A binder for this site on a PIN domain-containing protein from Cyanophyceae faces a mixed chemical problem. The largely helical surface sets aliphatic and aromatic side chains among many acidic residues and a few basic ones. Covering the nonpolar parts can be favorable, but nearby charges pay for any water they lose unless they find a partner.

Target sequence: MAESYLIYLDVCCLNRPFDDWRQDRIRLEGQTILDIFKRFSSEEWKLVSSEAIEAELNRMVNLDKLDRIRKLLQVAENKIILTEEIDKRSQEIEKLGFGLYDSFHIACAETAKVDVLLTTDDRLLKKAIKYSHLLKVKLDNPVTWLMNTFVLK

Starting binder sequence: MMTEEEIFIEQALRDFLKSMRQAKTPKEKALVRRIFRRFLRDGIDDPEKAEAVFQAFTRAAKQ

Structure prediction before any mutation:
Amino acid sequence: MAESYLIYLDVCCLNRPFDDWRQDRIRLEGQTILDIFKRFSSEEWKLVSSEAIEAELNRMVNLDKLDRIRKLLQVAENKIILTEEIDKRSQEIEKLGFGLYDSFHIACAETAKVDVLLTTDDRLLKKAIKYSHLLKVKLDNPVTWLMNTFVLK
Amino acid sequence: MMTEEEIFIEQALRDFLKSMRQAKTPKEKALVRRIFRRFLRDGIDDPEKAEAVFQAFTRAAKQ
């Protein structure tokens, strides 16, 4: 149970702590993300960030929330730079039907060889399962992943 | 009051200029321009406006 994990969080995961928690699922996901961040702060687990995360954050209009997310990202030990190889790979992934930013997130996570790419986007997860044989990274929901890591591992 | 698109453009410009300063070779700079052109095309509804904004970004990086 003392294993170190290398984790990539997409922007929806980074948003969750600051979303409206009136829905039970949103609250549980937000709480789970905060618990995962405690492990980054203690250096037990490692957060990977990227220029793709920064690019997607540029679409955020809530500047106070954006500032809070950028402060959370300061614990990241690695920030993946968008290289020619990542650009090419993102285009291959995009041709499978993934969105522009999701394609870059997957390409960055593959390059960093993360243990998991966490997302709360069910449509992205469903698509990643469909094409799992063509992806070099596992995608999962943070609640499911954390439960499997601590309880069912 | 800034629109959502104007907020995006301002934030994207800051990122673009930072990335261009960090790029050391002409090949790296060309990559930054190519990738940001894709981001701008995705984030700006009007394709002619997206291209004009991209060109303005490129001019700003030369200063």

The starting design was a 63-residue minibinder that met the target with the first two of its three helices. Each trial made one or more replacements in the template, meaning the best design up to that point, and was compared with it. All structures and binding outcomes here were computed, and none was measured.

## Trial 1: K27M

Binder K27, in helix 2, had no stable contact with the target. Replacing it with methionine was predicted to diminish binding severely, and the variant could not be placed reliably on the target. The contacts did not explain this loss.

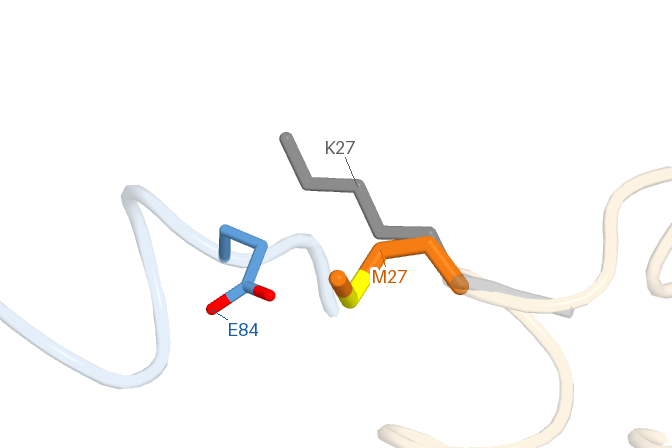
K27M near target E84, overlaid on the template's pose, with the old side chain gray, the new one orange and target residues blue. Each close-up shows one of several predicted models, with close polar atoms joined by dashes; the description keeps to bonds found in a majority of the models.

## Trial 2: R38L

Binder R38, in helix 2, formed salt bridges with target D87 and E94 and lay against Q91 and F104. With leucine there, the design ranked far lower and had no dependable binding mode. Leucine cannot pair with acids, and this template may have had too little support elsewhere to compensate.

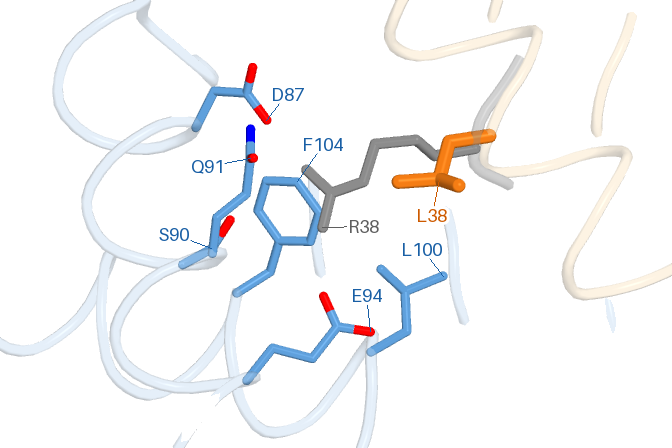
R38L overlaid on the template's pose, with target D87, Q91, E94 and F104.

## Trial 3: K27F

An aromatic ring replaced binder K27, which lacked a regular partner on the target. Predicted affinity decreased sharply, and the binder's position became uncertain. Both nonpolar replacements removed a positive charge near an acidic surface, which might have mattered, but no direct contact accounted for either result.

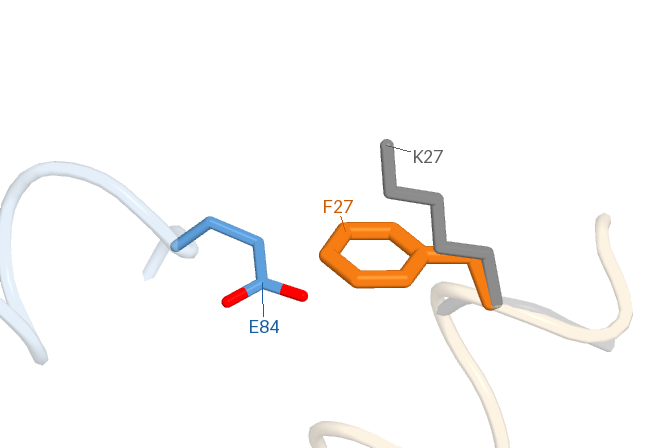
K27F overlaid on the template's pose, near target E84.

## Trial 4: R38Q

Glutamine replaced binder R38, the partner of target D87 and E94. The variant was a much poorer predicted binder, with no trustworthy model of the complex. Glutamine is polar but shorter and neutral, so hydrogen-bonding ability alone was apparently insufficient in this template.

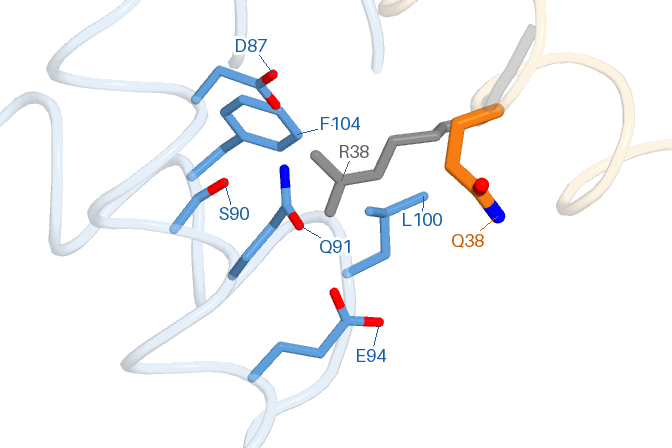
R38Q overlaid on the template's pose, with target D87, Q91, E94 and F104.

## Trial 5: E4I

Binder E4, at the start of helix 1, rested against V61 in a target loop. Isoleucine left predicted affinity essentially unchanged and was not kept. It touched the same valine, suggesting that this peripheral contact gained little from a more hydrophobic side chain.

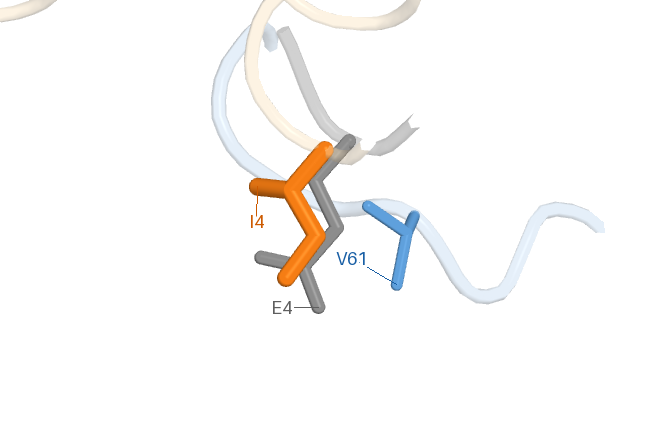
E4I beside target V61.

## Trial 6: D42V

Binder D42, late in helix 2, paired with target R59 and touched L100. Valine was predicted to diminish binding greatly, and no convincing bound arrangement emerged. The likely cost was leaving target R59 without an acidic partner, although valine's β-branched shape also suits helices poorly.

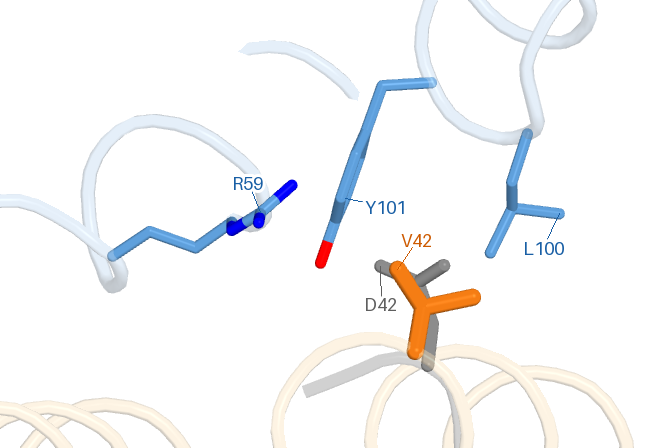
D42V with target R59, L100 and Y101.

## Trial 7: Q22R

Binder Q22, near the end of helix 1, only grazed target E51. With arginine in its place, predicted affinity increased, and the variant became the template. R22 formed a salt bridge with target E51, probably because its length and positive charge turned a marginal approach into a complementary pair.

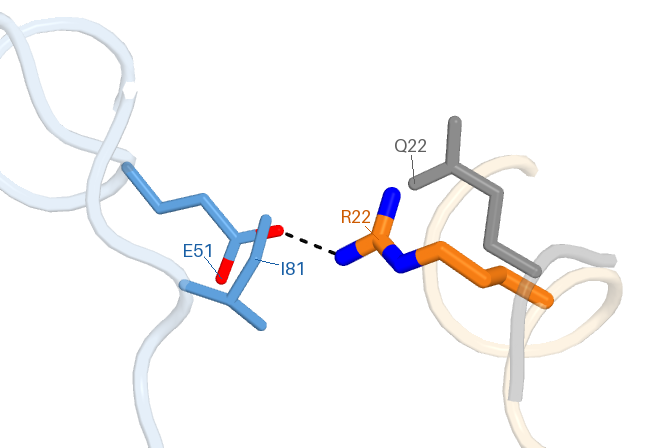
Q22R with target E51 and I81.

## Trial 8: R22E/L31I/R34I/R38I

Binder R22 paired with target E51. Along helix 2, binder L31 lay against target T83, E84 and D87, while R34 paired with E84 and D87, and R38 with D87 and E94. The combination ranked far lower and could not be positioned with confidence. Stripping positive charge from a face that met so many acids was a plausible cause, though no single replacement could be blamed.

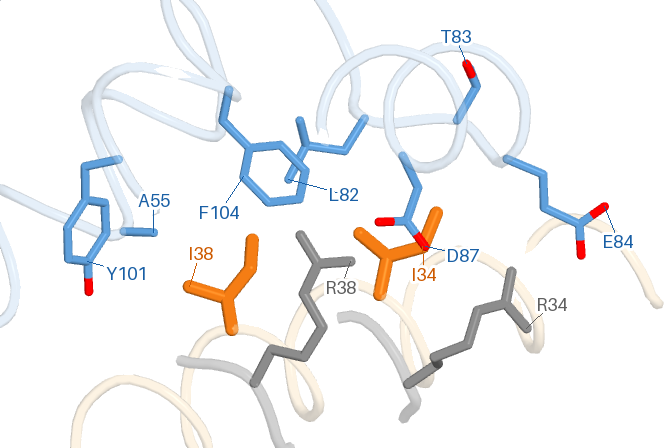
R38I and R34I with target residues including L82, E84, D87 and F104.

## Trial 9: F39W

Binder F39, in helix 2, sat in a hydrophobic patch formed by target A55, L82, L100, Y101 and F104. The tryptophan variant was a poorer predicted binder. W39 kept those neighbors and reached target A52, but binder I7 lost touch with target V61, and binder Q11 lost its hydrogen bond to the target M60 backbone. The larger ring may have nudged helix 1 away from that loop.

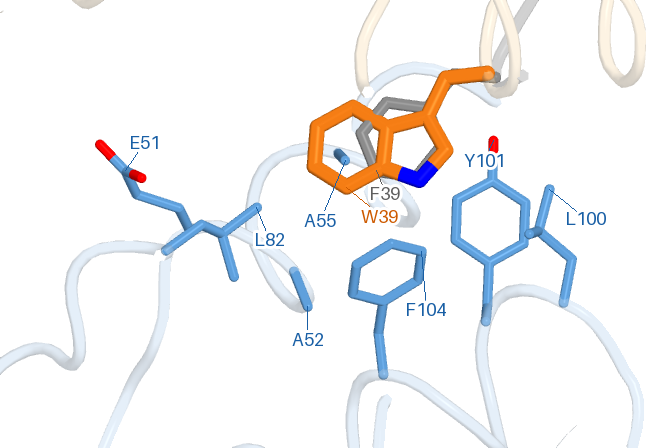
F39W among target A52, A55, L82, L100, Y101 and F104.

## Trial 10: I35K

Lysine replaced binder I35, a helix 2 residue nestled against target L82, D87 and F104. Predicted affinity decreased steeply, and the modelled complex was unreliable. Although target D87 offered an opposite charge, burying lysine beside leucine and phenylalanine probably cost more than any pairing could repay.

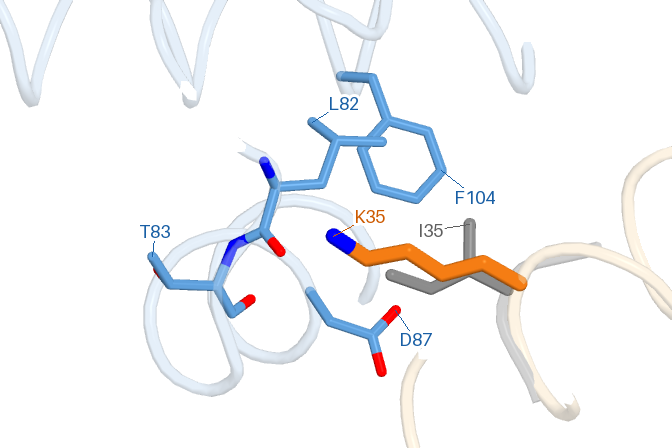
I35K overlaid on the template's pose, with target L82, T83, D87 and F104.

## Trial 11: D15E

Binder D15, midway along helix 1, hydrogen-bonded to target N58 while sitting near the like-charged E54. Lengthening it to glutamate was predicted to diminish binding. The hydrogen bond disappeared while the unfavorable pairing remained, suggesting that aspartate's shorter reach suited N58. Binder K18 also ceased to lie near target K79, without rescuing the design.

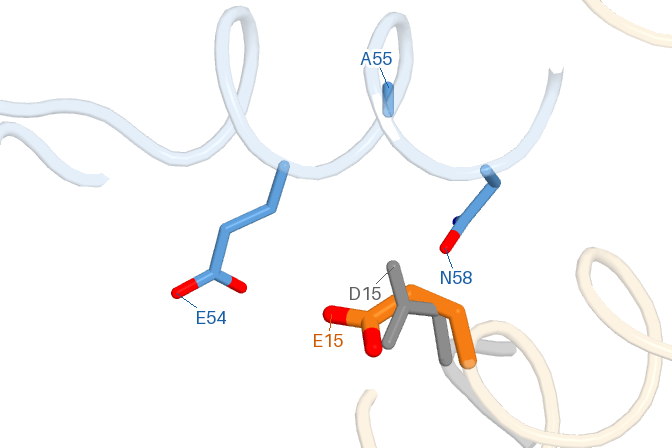
D15E with target E54, A55 and N58.

## Trial 12: G43D

Binder G43, at the end of helix 2, made no lasting contact with the target. Aspartate there was predicted to boost binding and was carried forward. D43 lay against target R59 and Y101, hydrogen-bonding to the tyrosine and taking over the R59 salt bridge from binder D42. Binder R38 also gained contact with target L100. Position 43 seemed the better place for an acid, since it could engage arginine and tyrosine together.

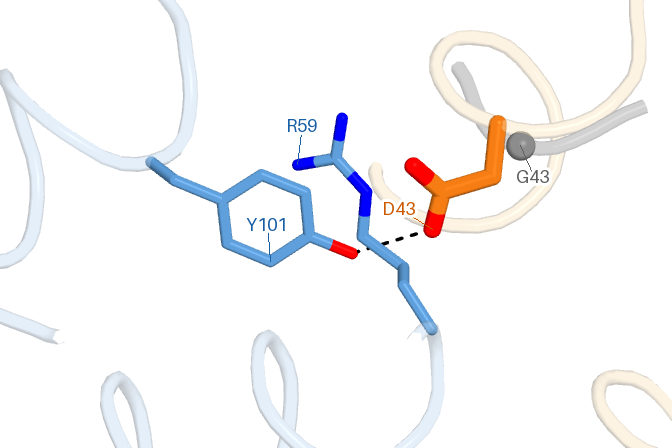
G43D with target R59 and Y101.

## Trial 13: F8T/D15N/R38Y/F39W

In helix 1, binder F8 rested on target N58 and R59, and D15 hydrogen-bonded to N58. In helix 2, binder R38 paired with target D87 and E94, and F39 occupied the hydrophobic patch. Replacing them together gave a far poorer predicted binder with no well-defined placement. F39W had already been unfavorable alone, and disturbing both helices probably compounded the problem.

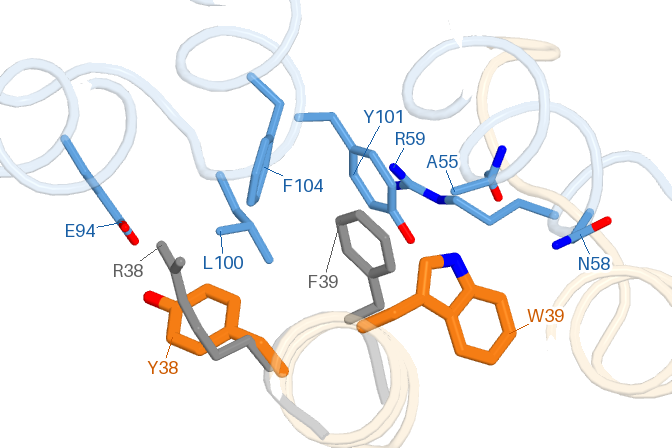
R38Y and F39W overlaid on the template's pose, with target A55, E94, L100, Y101 and F104.

## Trial 14: F39I

Isoleucine replaced the ring of binder F39 in the patch lined by target A55, L82, L100, Y101 and F104. The design ranked lower. I39 merely brushed target A55, L100 and Y101. Taken with the tryptophan result, this suggested a space sized for phenylalanine, where hydrophobicity alone was not enough.

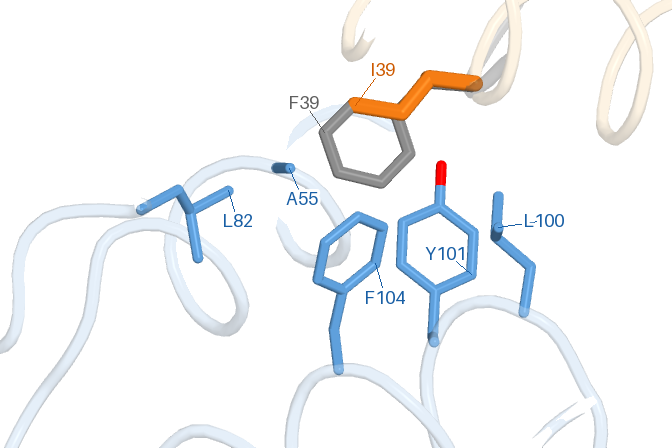
F39I among target A55, L82, L100, Y101 and F104.

## Trial 15: R38L

Leucine was tried again at binder R38, which paired with target D87 and E94 and touched Q91, L100 and F104. This time predicted affinity held about level, and the template stayed as it was. L38 touched only target L100, while binder K27 replaced R34 as the partner of target E84. The template had acquired Q22R and G43D since trial 2, and their added anchoring may have made R38 dispensable. A replacement's effect can depend on its background.

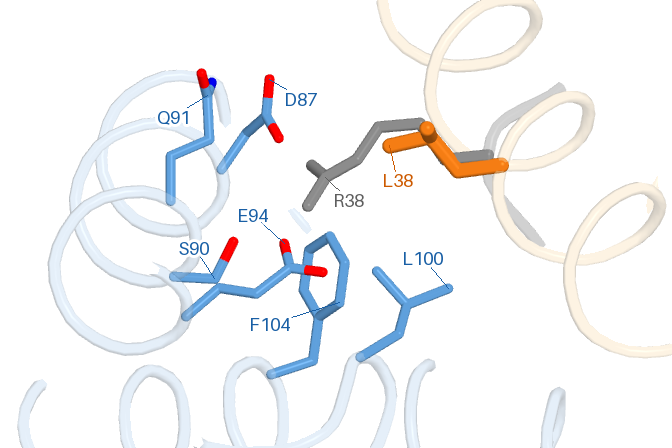
R38L with target D87, Q91, E94, L100 and F104.

## Trial 16: K18A

Binder K18, in helix 1, lay near the like-charged K79 on a target strand. The alanine variant ranked about the same and was not adopted. A18 had no persistent target contact. The repulsion it removed was probably weak, as is common between flexible, solvated lysines.

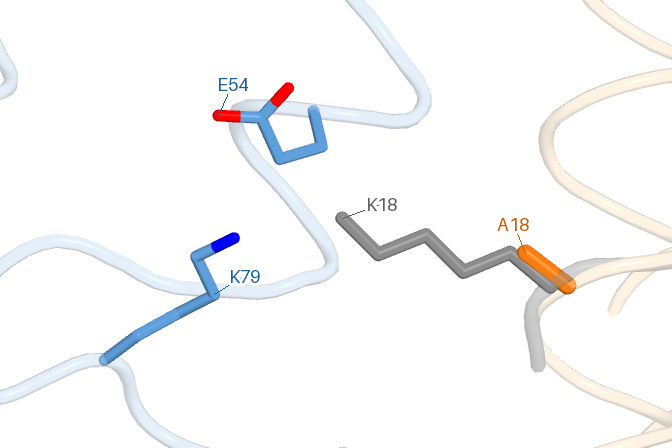
K18A with target E54 and K79.

## Trial 17: E4D/S19M/D42H/T58V

In helix 1, binder E4 touched target V61 and S19 skimmed E51. Binder D42 rested on target L100, while binder T58, in helix 3, had no regular target contact. Together the replacements gave a better predicted binder, which became the template.

M19 settled against target E51 and L82, and H42 against L100 and Y101. D4 still touched target V61, and V58 remained uninvolved. Binder K18 gained a salt bridge with target E54, and R22 reached I81, though R38 left L100. Broader packing may explain the gain, but no replacement was tested alone. Unlike in trial 6, binder D43 now supplied the acid for target R59, presumably freeing position 42.

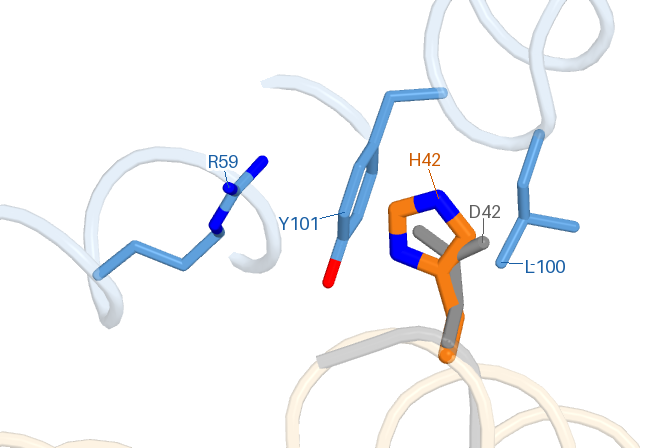
D42H with target R59, L100 and Y101.

## Trial 18: I7K/D15Y/R22Q/R34E

Binder I7 touched target V61, D15 hydrogen-bonded to target N58, and the binder's R22 and R34 paired with target E51 and with E84 and D87, respectively. With all four replaced, predicted affinity decreased.

K7 still met target V61, and Y15 lay against E54, but Q22 lost contact and E34 faced the like-charged D87. Binder K18 and M19 lost their contacts with target E54 and E51, respectively. New links formed from binder F16 to target A55, K27 to E84, and R38 to S90, but these apparently could not offset the poorer charge match.

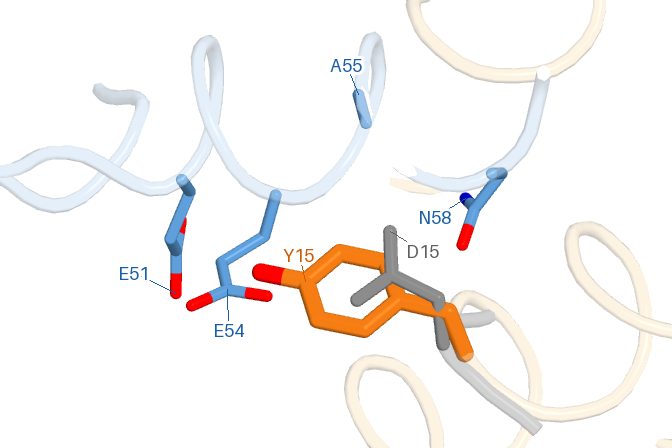
D15Y with target E51, E54, A55 and N58.

## Trial 19: D15N/L31S/R38I/D43E

Binder D15 hydrogen-bonded to target N58, L31 lay against target T83, E84 and D87, R38 paired with target D87 and E94, and D43 engaged target R59 and Y101. The combined replacements were predicted to diminish binding heavily.

The binder shifted, with S31 now hydrogen-bonding to target E51. N15 only grazed target N58 and R59, I38 touched F104, and E43 touched L100. Binder R34 also lost its pairing with target E84. Losing several polar anchors together probably unseated the original arrangement.

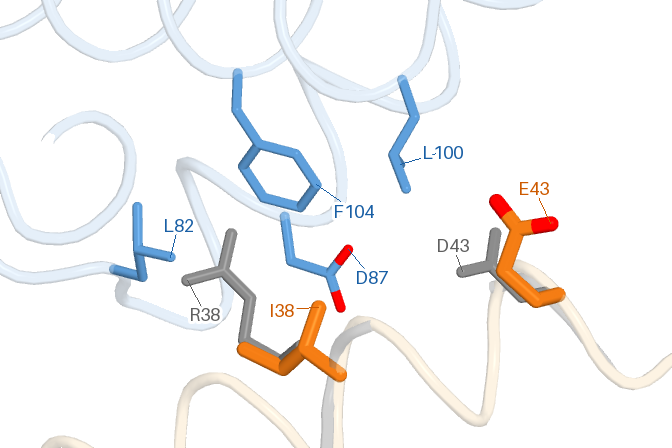
R38I and D43E, with the template overlaid on the new pose, beside target L82, D87, L100 and F104.

## The resulting design

The best design came from trial 17 and carried E4D/S19M/Q22R/D42H/G43D/T58V. It ranked far higher than the starting design in predicted binding, and its interface was modelled with confidence.

Final binder sequence: MMTDEEIFIEQALRDFLKMMRRAKTPKEKALVRRIFRRFLRHDIDDPEKAEAVFQAFVRAAKQ

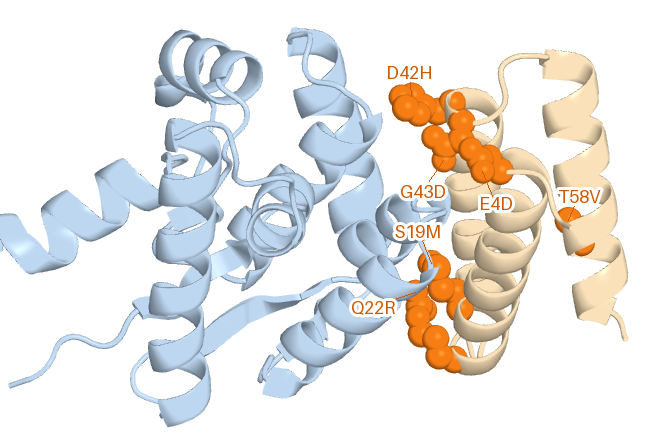
The final complex, with the target pale blue, the binder pale orange and side chains that differ from the start as orange spheres.

## What this target wants from a binder

The predictions favored a snug hydrophobic center, with phenylalanine at binder position 39 and isoleucine at 35 against target L82 and F104. Around it they favored matched charges: binder R22 for target E51, and binder D43 for target R59 and Y101. Binder R34 and R38 met the acids of target E84, D87 and E94, although leucine could stand in for R38 once R22 and D43 were present.

On helix 1, aspartate at 15 was preferred to glutamate beside target N58, which binder F8 and Q11 also engaged. Binder M19 and H42 added packing, but were supported only as part of a group. Position 4 was permissive, as was 18 before it paired with target E54.

The predictions argued against resizing binder F39, burying a charge at 35, leaving target R59 without an acid, or removing several polar anchors at once. They also disfavored nonpolar residues at binder position 27 in the starting design, for reasons the contacts did not reveal.